Scientist: A phenylalanine stands out on a helix near the end of our target, the 14 kDa subunit of Daphnia replication protein A. The binder is a nanobody, numbered sequentially.
Target: MQYPVKSSIRVIGTMLLAREYDNKDVCIMGYPQEVASNGRQFLLKTTDQKNIQVVLSQPIGEHLDGMVQVRGKFDGQRIQAESYNLLLPELTGDFDDNTYNEAVKFLSK
Starting binder: QVQLVESGGGSVQAGGSLRLSCAASGTIDNIRLMGWFRQAPGKEREGVAALVVKLGFPYYADSVKGRFTVSLDNAKNTVYLQMNSLKPEDTALYYCAALVPDSKSGSGGKRIYYWGQGTQVTVSA

Co-folded model of the target and the binder:
Amino acid sequence: MQYPVKSSIRVIGTMLLAREYDNKDVCIMGYPQEVASNGRQFLLKTTDQKNIQVVLSQPIGEHLDGMVQVRGKFDGQRIQAESYNLLLPELTGDFDDNTYNEAVKFLSK
Amino acid sequence: QVQLVESGGGSVQAGGSLRLSCAASGTIDNIRLMGWFRQAPGKEREGVAALVVKLGFPYYADSVKGRFTVSLDNAKNTVYLQMNSLKPEDTALYYCAALVPDSKSGSGGKRIYYWGQGTQVTVSA
């Protein structure tokens, strides 16, 4: 069951910190850290090692161990997340953060 | 110097398929990434798909994931874009691009981008 979804722009942390994607729908990958006690916020350590705060509309219903992909609107400081996907270890075994970062920068041209 | 020549563009009805080709020539040994971009009239250019040349590992824009496949034939130094389930929104001028990194540094150093001339894809409703 697949729906048409609003397009998001794939980014890395440095692109957000350069303030070029304020108020844009973005898609970013990284590793969750410092999950708030209410489960509605967490700090995302991006694939390029930047810290981006993520705010959720619903509390996290699962343990976030490993890499996640977050989709939402970047408000200039935080990502107002619409969704996230936890990536299974077997899908991330060959994942190379540095190569991924290069590909994202390449595609942003 | 790297030269990129695209081919395979054309007109097709929605739901159809096209396969784009991008042949690379010149000093191609140092190409790190190859990929496809598109620009529709009145819109900014957007990245569509990219491939890490040595690993063959692909990356896709959300709008084309599951419908488009990027691949490389190393023997022919040609990157392909297989476009399936085409929609009118896919109508655009499609460009092939290649990245040759500066050997001194990664993301903080110089990057050399080579662009093809583009091939038109038109998808009618």

Colleague: That is the target's F106, which meets several hydrophobic binder side chains. All structures and binding effects here are computed, not measured.

Scientist: The first trial swaps the binder's A50P and Y113A. A50 rests on target F106 and L107, and Y113 on F106 and K109. Is binding predicted to loosen?

Colleague: Yes, and no reliable pose emerges. Proline may distort the strand, or alanine may leave F106 uncovered. The start remains the running best.

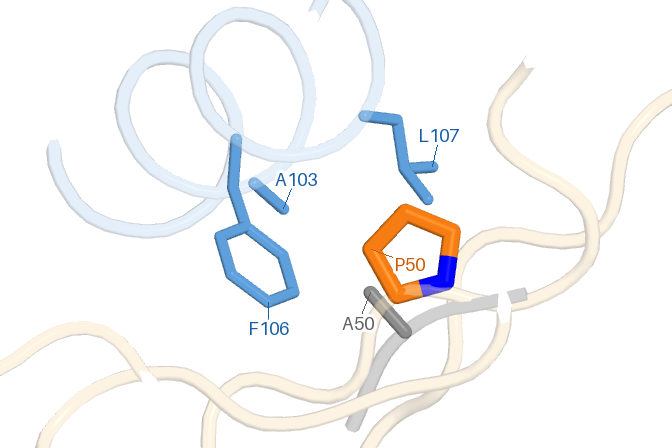
A50P overlaid on the earlier pose near A103, F106 and L107, with the old side chain gray, the new orange and target residues blue. Throughout, dashed lines are the polar contacts of just the one model drawn; the discussion ignores those that don't recur across predictions.

Scientist: Next come Y59G, G106R and Y113K. Y59 lies against target Y100 and A103, the binder's G106 has no stable partner, and Y113 meets F106 and K109. How would you characterise the predicted effect?

Colleague: Unfavourable, with no dependable pose. Losing two aromatic rings plausibly costs packing, but the swaps can't be separated.

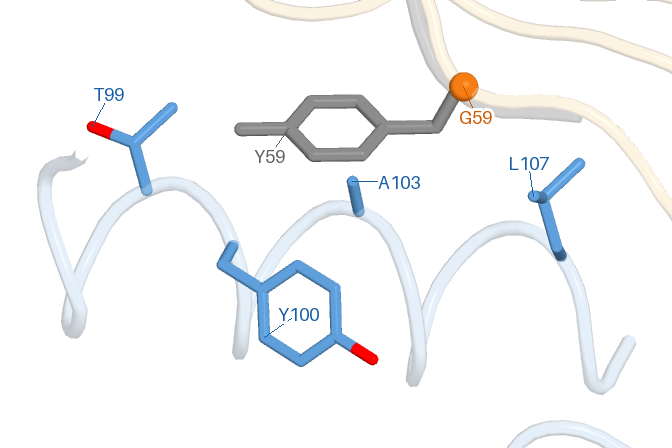
Y59G overlaid on the earlier pose near target T99, Y100, A103 and L107.

Scientist: Take L33E with L99F. Both leucines touch target F106, and L33 also reaches E102 and A103. Is the prediction better, worse or a tie?

Colleague: Worse, and the placement is uncertain. Glutamate could be repelled by target E102, and phenylalanine could crowd F106.

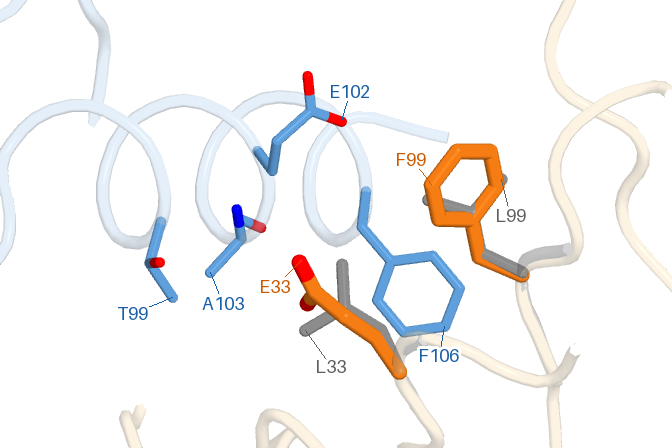
L33E and L99F overlaid on the earlier pose near target T99, E102, A103 and F106.

Scientist: V52 in CDR2 touches target T99. Should we expect looser binding from V52I alone?

Colleague: Yes, looser. The swap adds just one carbon, and without a trustworthy pose, contacts can't explain the loss.

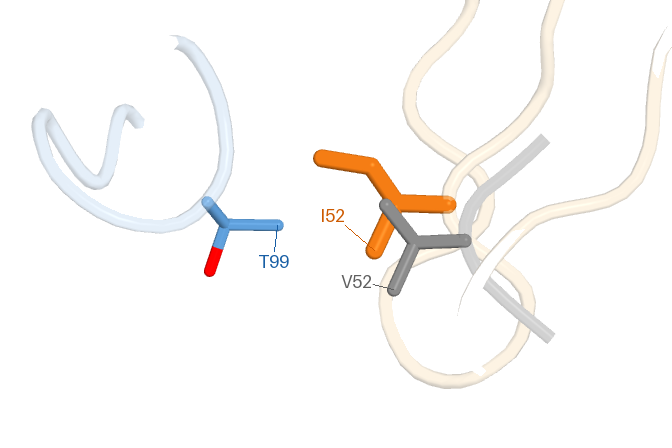
V52I beside target T99.

Scientist: What is the modelled effect of V52L with L99I, at the residues touching target T99 and F106 respectively?

Colleague: Binding suffers, and no pose is convincing. Both stay hydrophobic, so shape may matter. The start is still the running best.

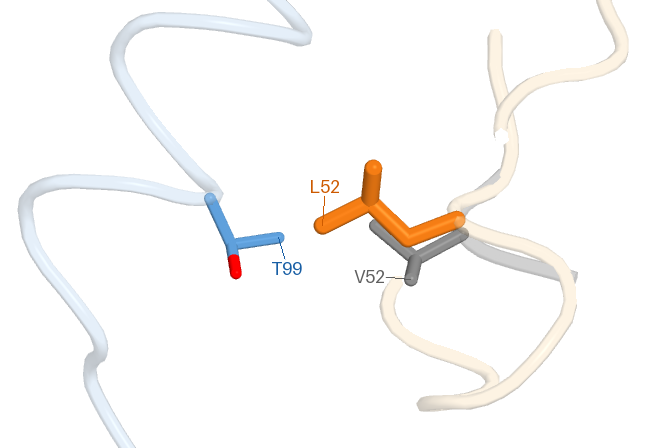
V52L overlaid on the earlier pose beside target T99.

Scientist: Now V52I, F57L and R111Y together. V52 touches target T99, F57 has no regular partner, and R111 pairs with E102 but sits near the like charge of K105. Which tag does the prediction earn?

Colleague: Better, so all three enter the running best. The pose shifts: I52 covers target T99 and Y100, L57 meets F95, and Y111 hydrogen-bonds to T99 while leaning on E102. Binder R32 gains a salt bridge to target D96, and L55 reaches D94 and F95, while framework contacts with L107 and K109 go. Since V52I loses alone, its companions or the combination presumably bring the gain.

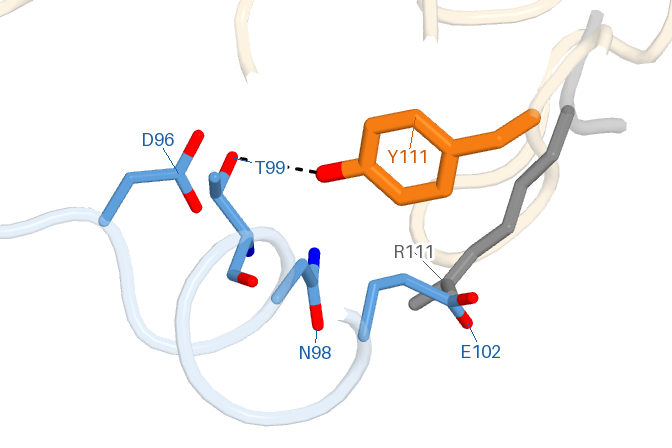
R111Y near target D96, N98, T99 and E102, with the old binder overlaid on the new pose.

Scientist: On that design, try L33F and K54Y. L33 now contacts target T99, E102 and A103, and K54 lies against D94. Is the predicted hold weaker?

Colleague: Much weaker, with no credible pose. A rigid ring may not fit against the helix, and tyrosine removes a positive charge beside an acidic loop.

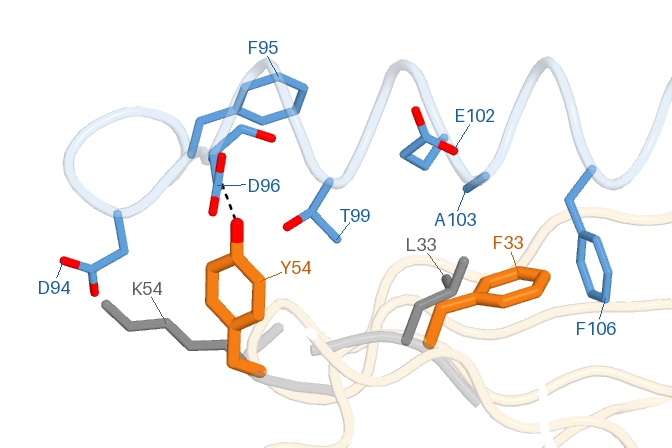
L33F and K54Y near target D94, F95, D96, T99, E102, A103 and F106.

Scientist: How do G35D and Y113W affect computed binding? G35 only grazes target F106, while Y113 rests on it.

Colleague: Very unfavourably. Both new side chains contact F106, but binder A50 loses it, and Y111 loses its hydrogen bonds to target T99. Burying aspartate against a nonpolar ring is probably costly, though tryptophan's bulk may contribute.

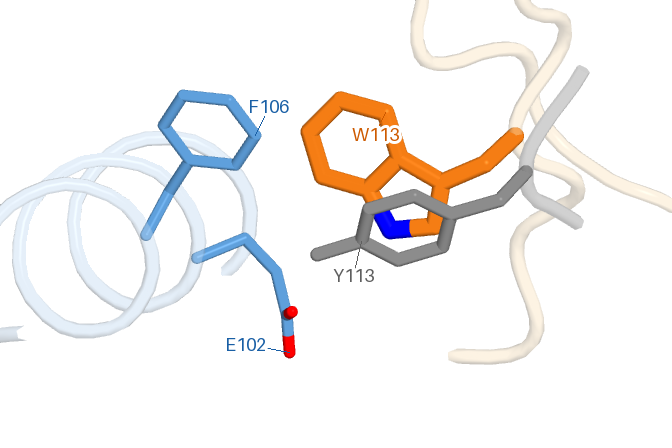
Y113W near target E102 and F106.

Scientist: In CDR3, consider P101A and G109P. P101 makes no lasting contact, and G109 just brushes target E102. Predicted better, worse or tied?

Colleague: Better, and both join the running best. A101 stays out of contact and P109 skims target N98. Binder L33 loses target E102, and Y111 loses its hydrogen bonds to T99, so contacts don't explain the gain. Relocating a proline might favour a useful loop shape.

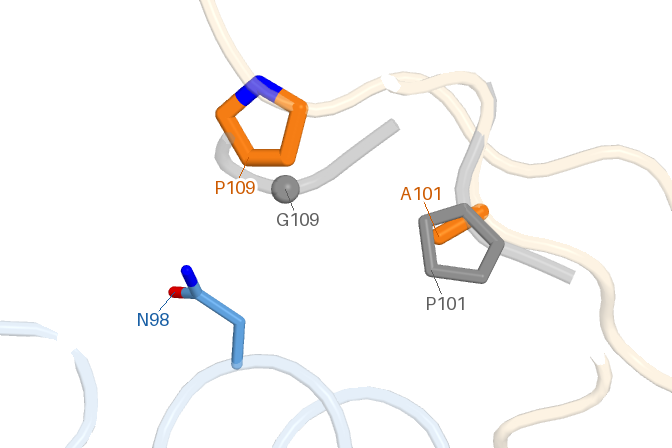
G109P and P101A, with target N98.

Scientist: Then R32Y, L99F and Y111E. R32 pairs with target D96 and touches T99, while L99 and Y111 both lie on E102. Does predicted binding weaken?

Colleague: Sharply, and no pose is reliable. Removing a positive charge and adding a negative one probably suits this acidic surface poorly, though the phenylalanine could also be responsible.

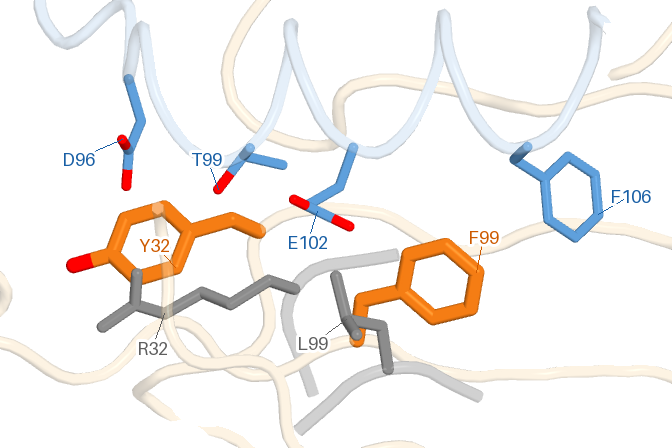
R32Y and L99F near target D96, T99, E102 and F106.

Scientist: What is the expected effect of R32P alone, at that same contact with target D96 and T99?

Colleague: Binding suffers greatly. Proline still touches T99 but cannot form the salt bridge, and binder I52 loses target A103. The lost charge or a constrained CDR1 backbone could account for it.

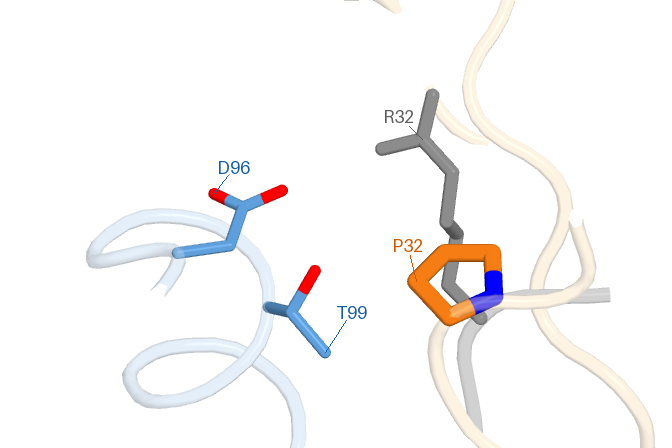
R32P near target D96 and T99.

Scientist: Tag the prediction for L33M. The leucine currently sits on target T99 and A103.

Colleague: Better, making it the running best. M33 contacts target A103 and F106, and binder K54 gains D96. Methionine's flexible, unbranched chain probably reaches the ring without crowding the helix.

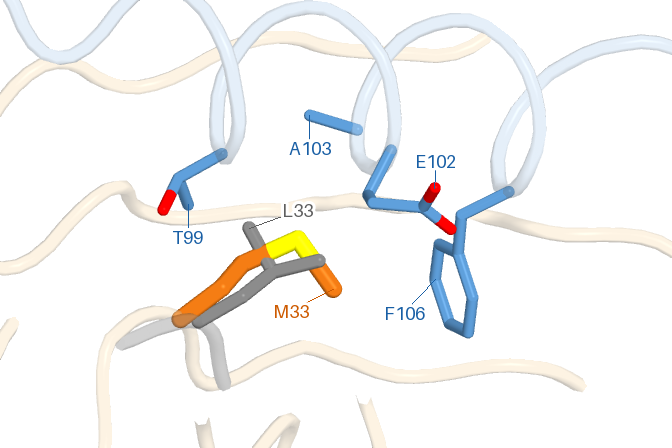
L33M near target T99, E102, A103 and F106.

Scientist: Y113 still rests on target F106. Is Y113I predicted to bind less tightly?

Colleague: Yes, far less. Isoleucine touches F106 and K109, but the pose shifts. Binder F37 and D62 regain contacts they have in the starting design, while R32 loses target T99 and I52 loses Y100 and A103. Hydrophobicity alone seems insufficient; tyrosine's shape may help set the orientation.

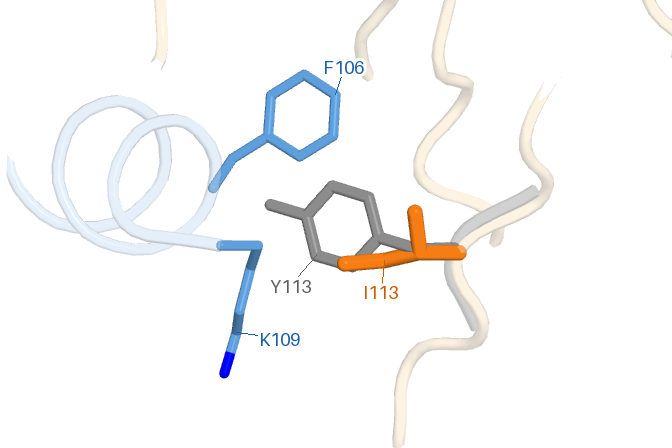
Y113I near target F106 and K109, with the old binder overlaid on the new pose.

Scientist: And how would you describe the computed effect of Y113E, replacing that same partner of target F106?

Colleague: Strongly unfavourable. Glutamate leaves F106 and forms a salt bridge with target K109. The pose moves, and binder R32 and I52 lose the same contacts, although R32 pairs with target E102. The new charge pairs apparently can't replace that packing.

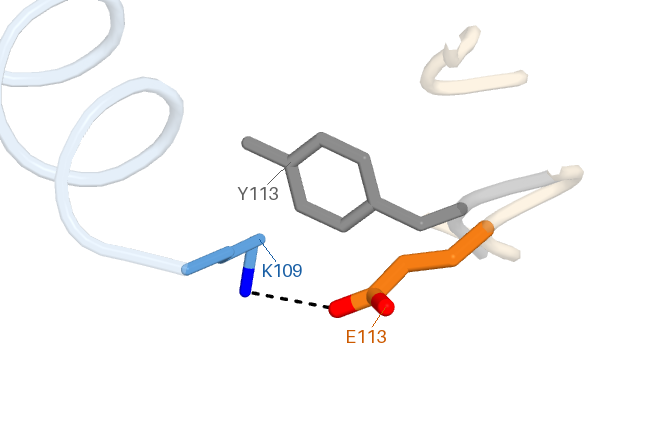
Y113E beside target K109, with the old binder overlaid on the new pose.

Scientist: Consider I52L, L55N and Y111L. I52 spans target T99, Y100 and A103, L55 touches L91 and D94, and Y111 covers N98 and E102. What is the predicted tag?

Colleague: Far worse. The pose shifts, L52 keeps only T99, and N55 and L111 have no steady partners. Binder K54 also leaves target D94 and D96. Lost packing across several positions is the likely cause.

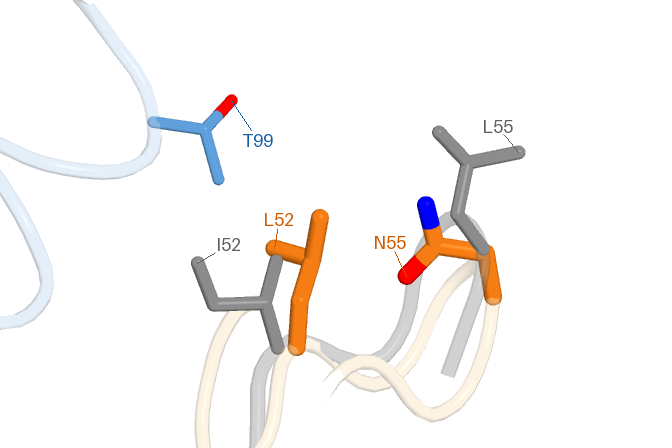
I52L and L55N, with target T99 and the old binder overlaid on the new pose.

Scientist: What about Y59I with Y111S? Y59 lies against target R10 and Y100, and Y111 against N98 and E102. Is modelled binding looser?

Colleague: Much looser. In a shifted pose, I59 touches target Y100 and L107, while S111 makes no stable contact. Binder A50, K54 and L57 lose target L107, D96 and F95 respectively. The smaller side chains probably cover too little surface, though neither swap is isolated.

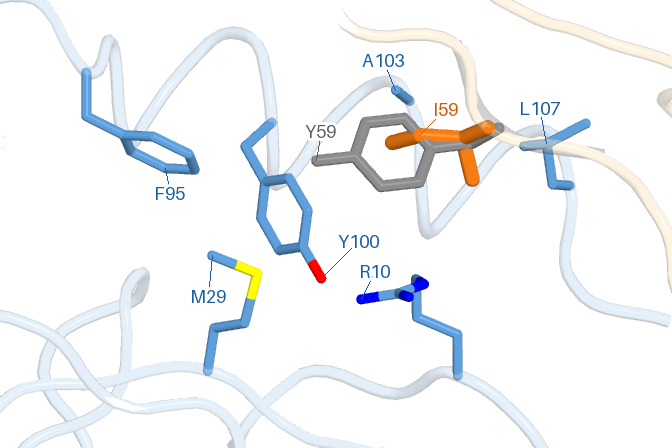
Y59I near target R10, M29, F95, Y100, A103 and L107.

Scientist: Which design comes out best overall?

Colleague: The one carrying L33M, V52I, F57L, P101A, G109P and R111Y. It is predicted to bind far better than the start, with moderate confidence in its interface.
Final binder: QVQLVESGGGSVQAGGSLRLSCAASGTIDNIRMMGWFRQAPGKEREGVAALIVKLGLPYYADSVKGRFTVSLDNAKNTVYLQMNSLKPEDTALYYCAALVADSKSGSGPKYIYYWGQGTQVTVSA

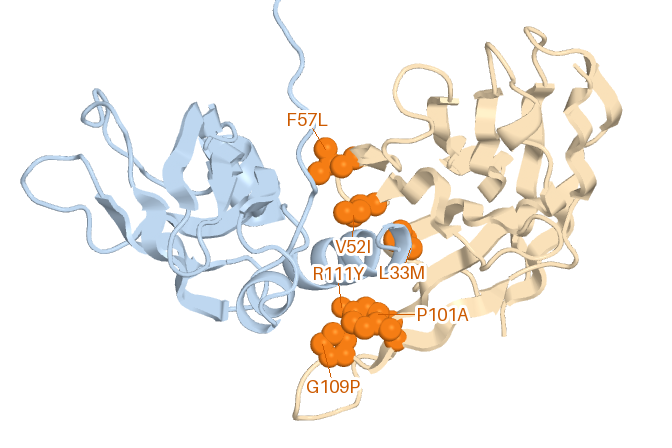
The final complex, with the target pale blue, the binder pale orange and side chains that differ from the start as orange spheres.

Scientist: So what does this target want from a binder?

Colleague: The predictions favour nonpolar cover for target F106, supplied by binder M33, F37, A97 and Y113. Single swaps support methionine over leucine at 33, tyrosine over isoleucine or glutamate at 113, and arginine over proline at 32, beside target T99.

Other preferences rest on combined swaps. Along the helix, they are binder I52 against target T99, Y100 and A103, Y59 against Y100 and R10, and Y111 against N98 and E102. Toward target residues 91 to 96, they are leucines at binder 55 and 57, with K54 beside the aspartates.

The predictions discourage acidic side chains near target E102 or F106, and shrinking the interface tyrosines. They also warn against trusting a new salt bridge that comes at the expense of packing, or judging a swap such as V52I apart from its companions.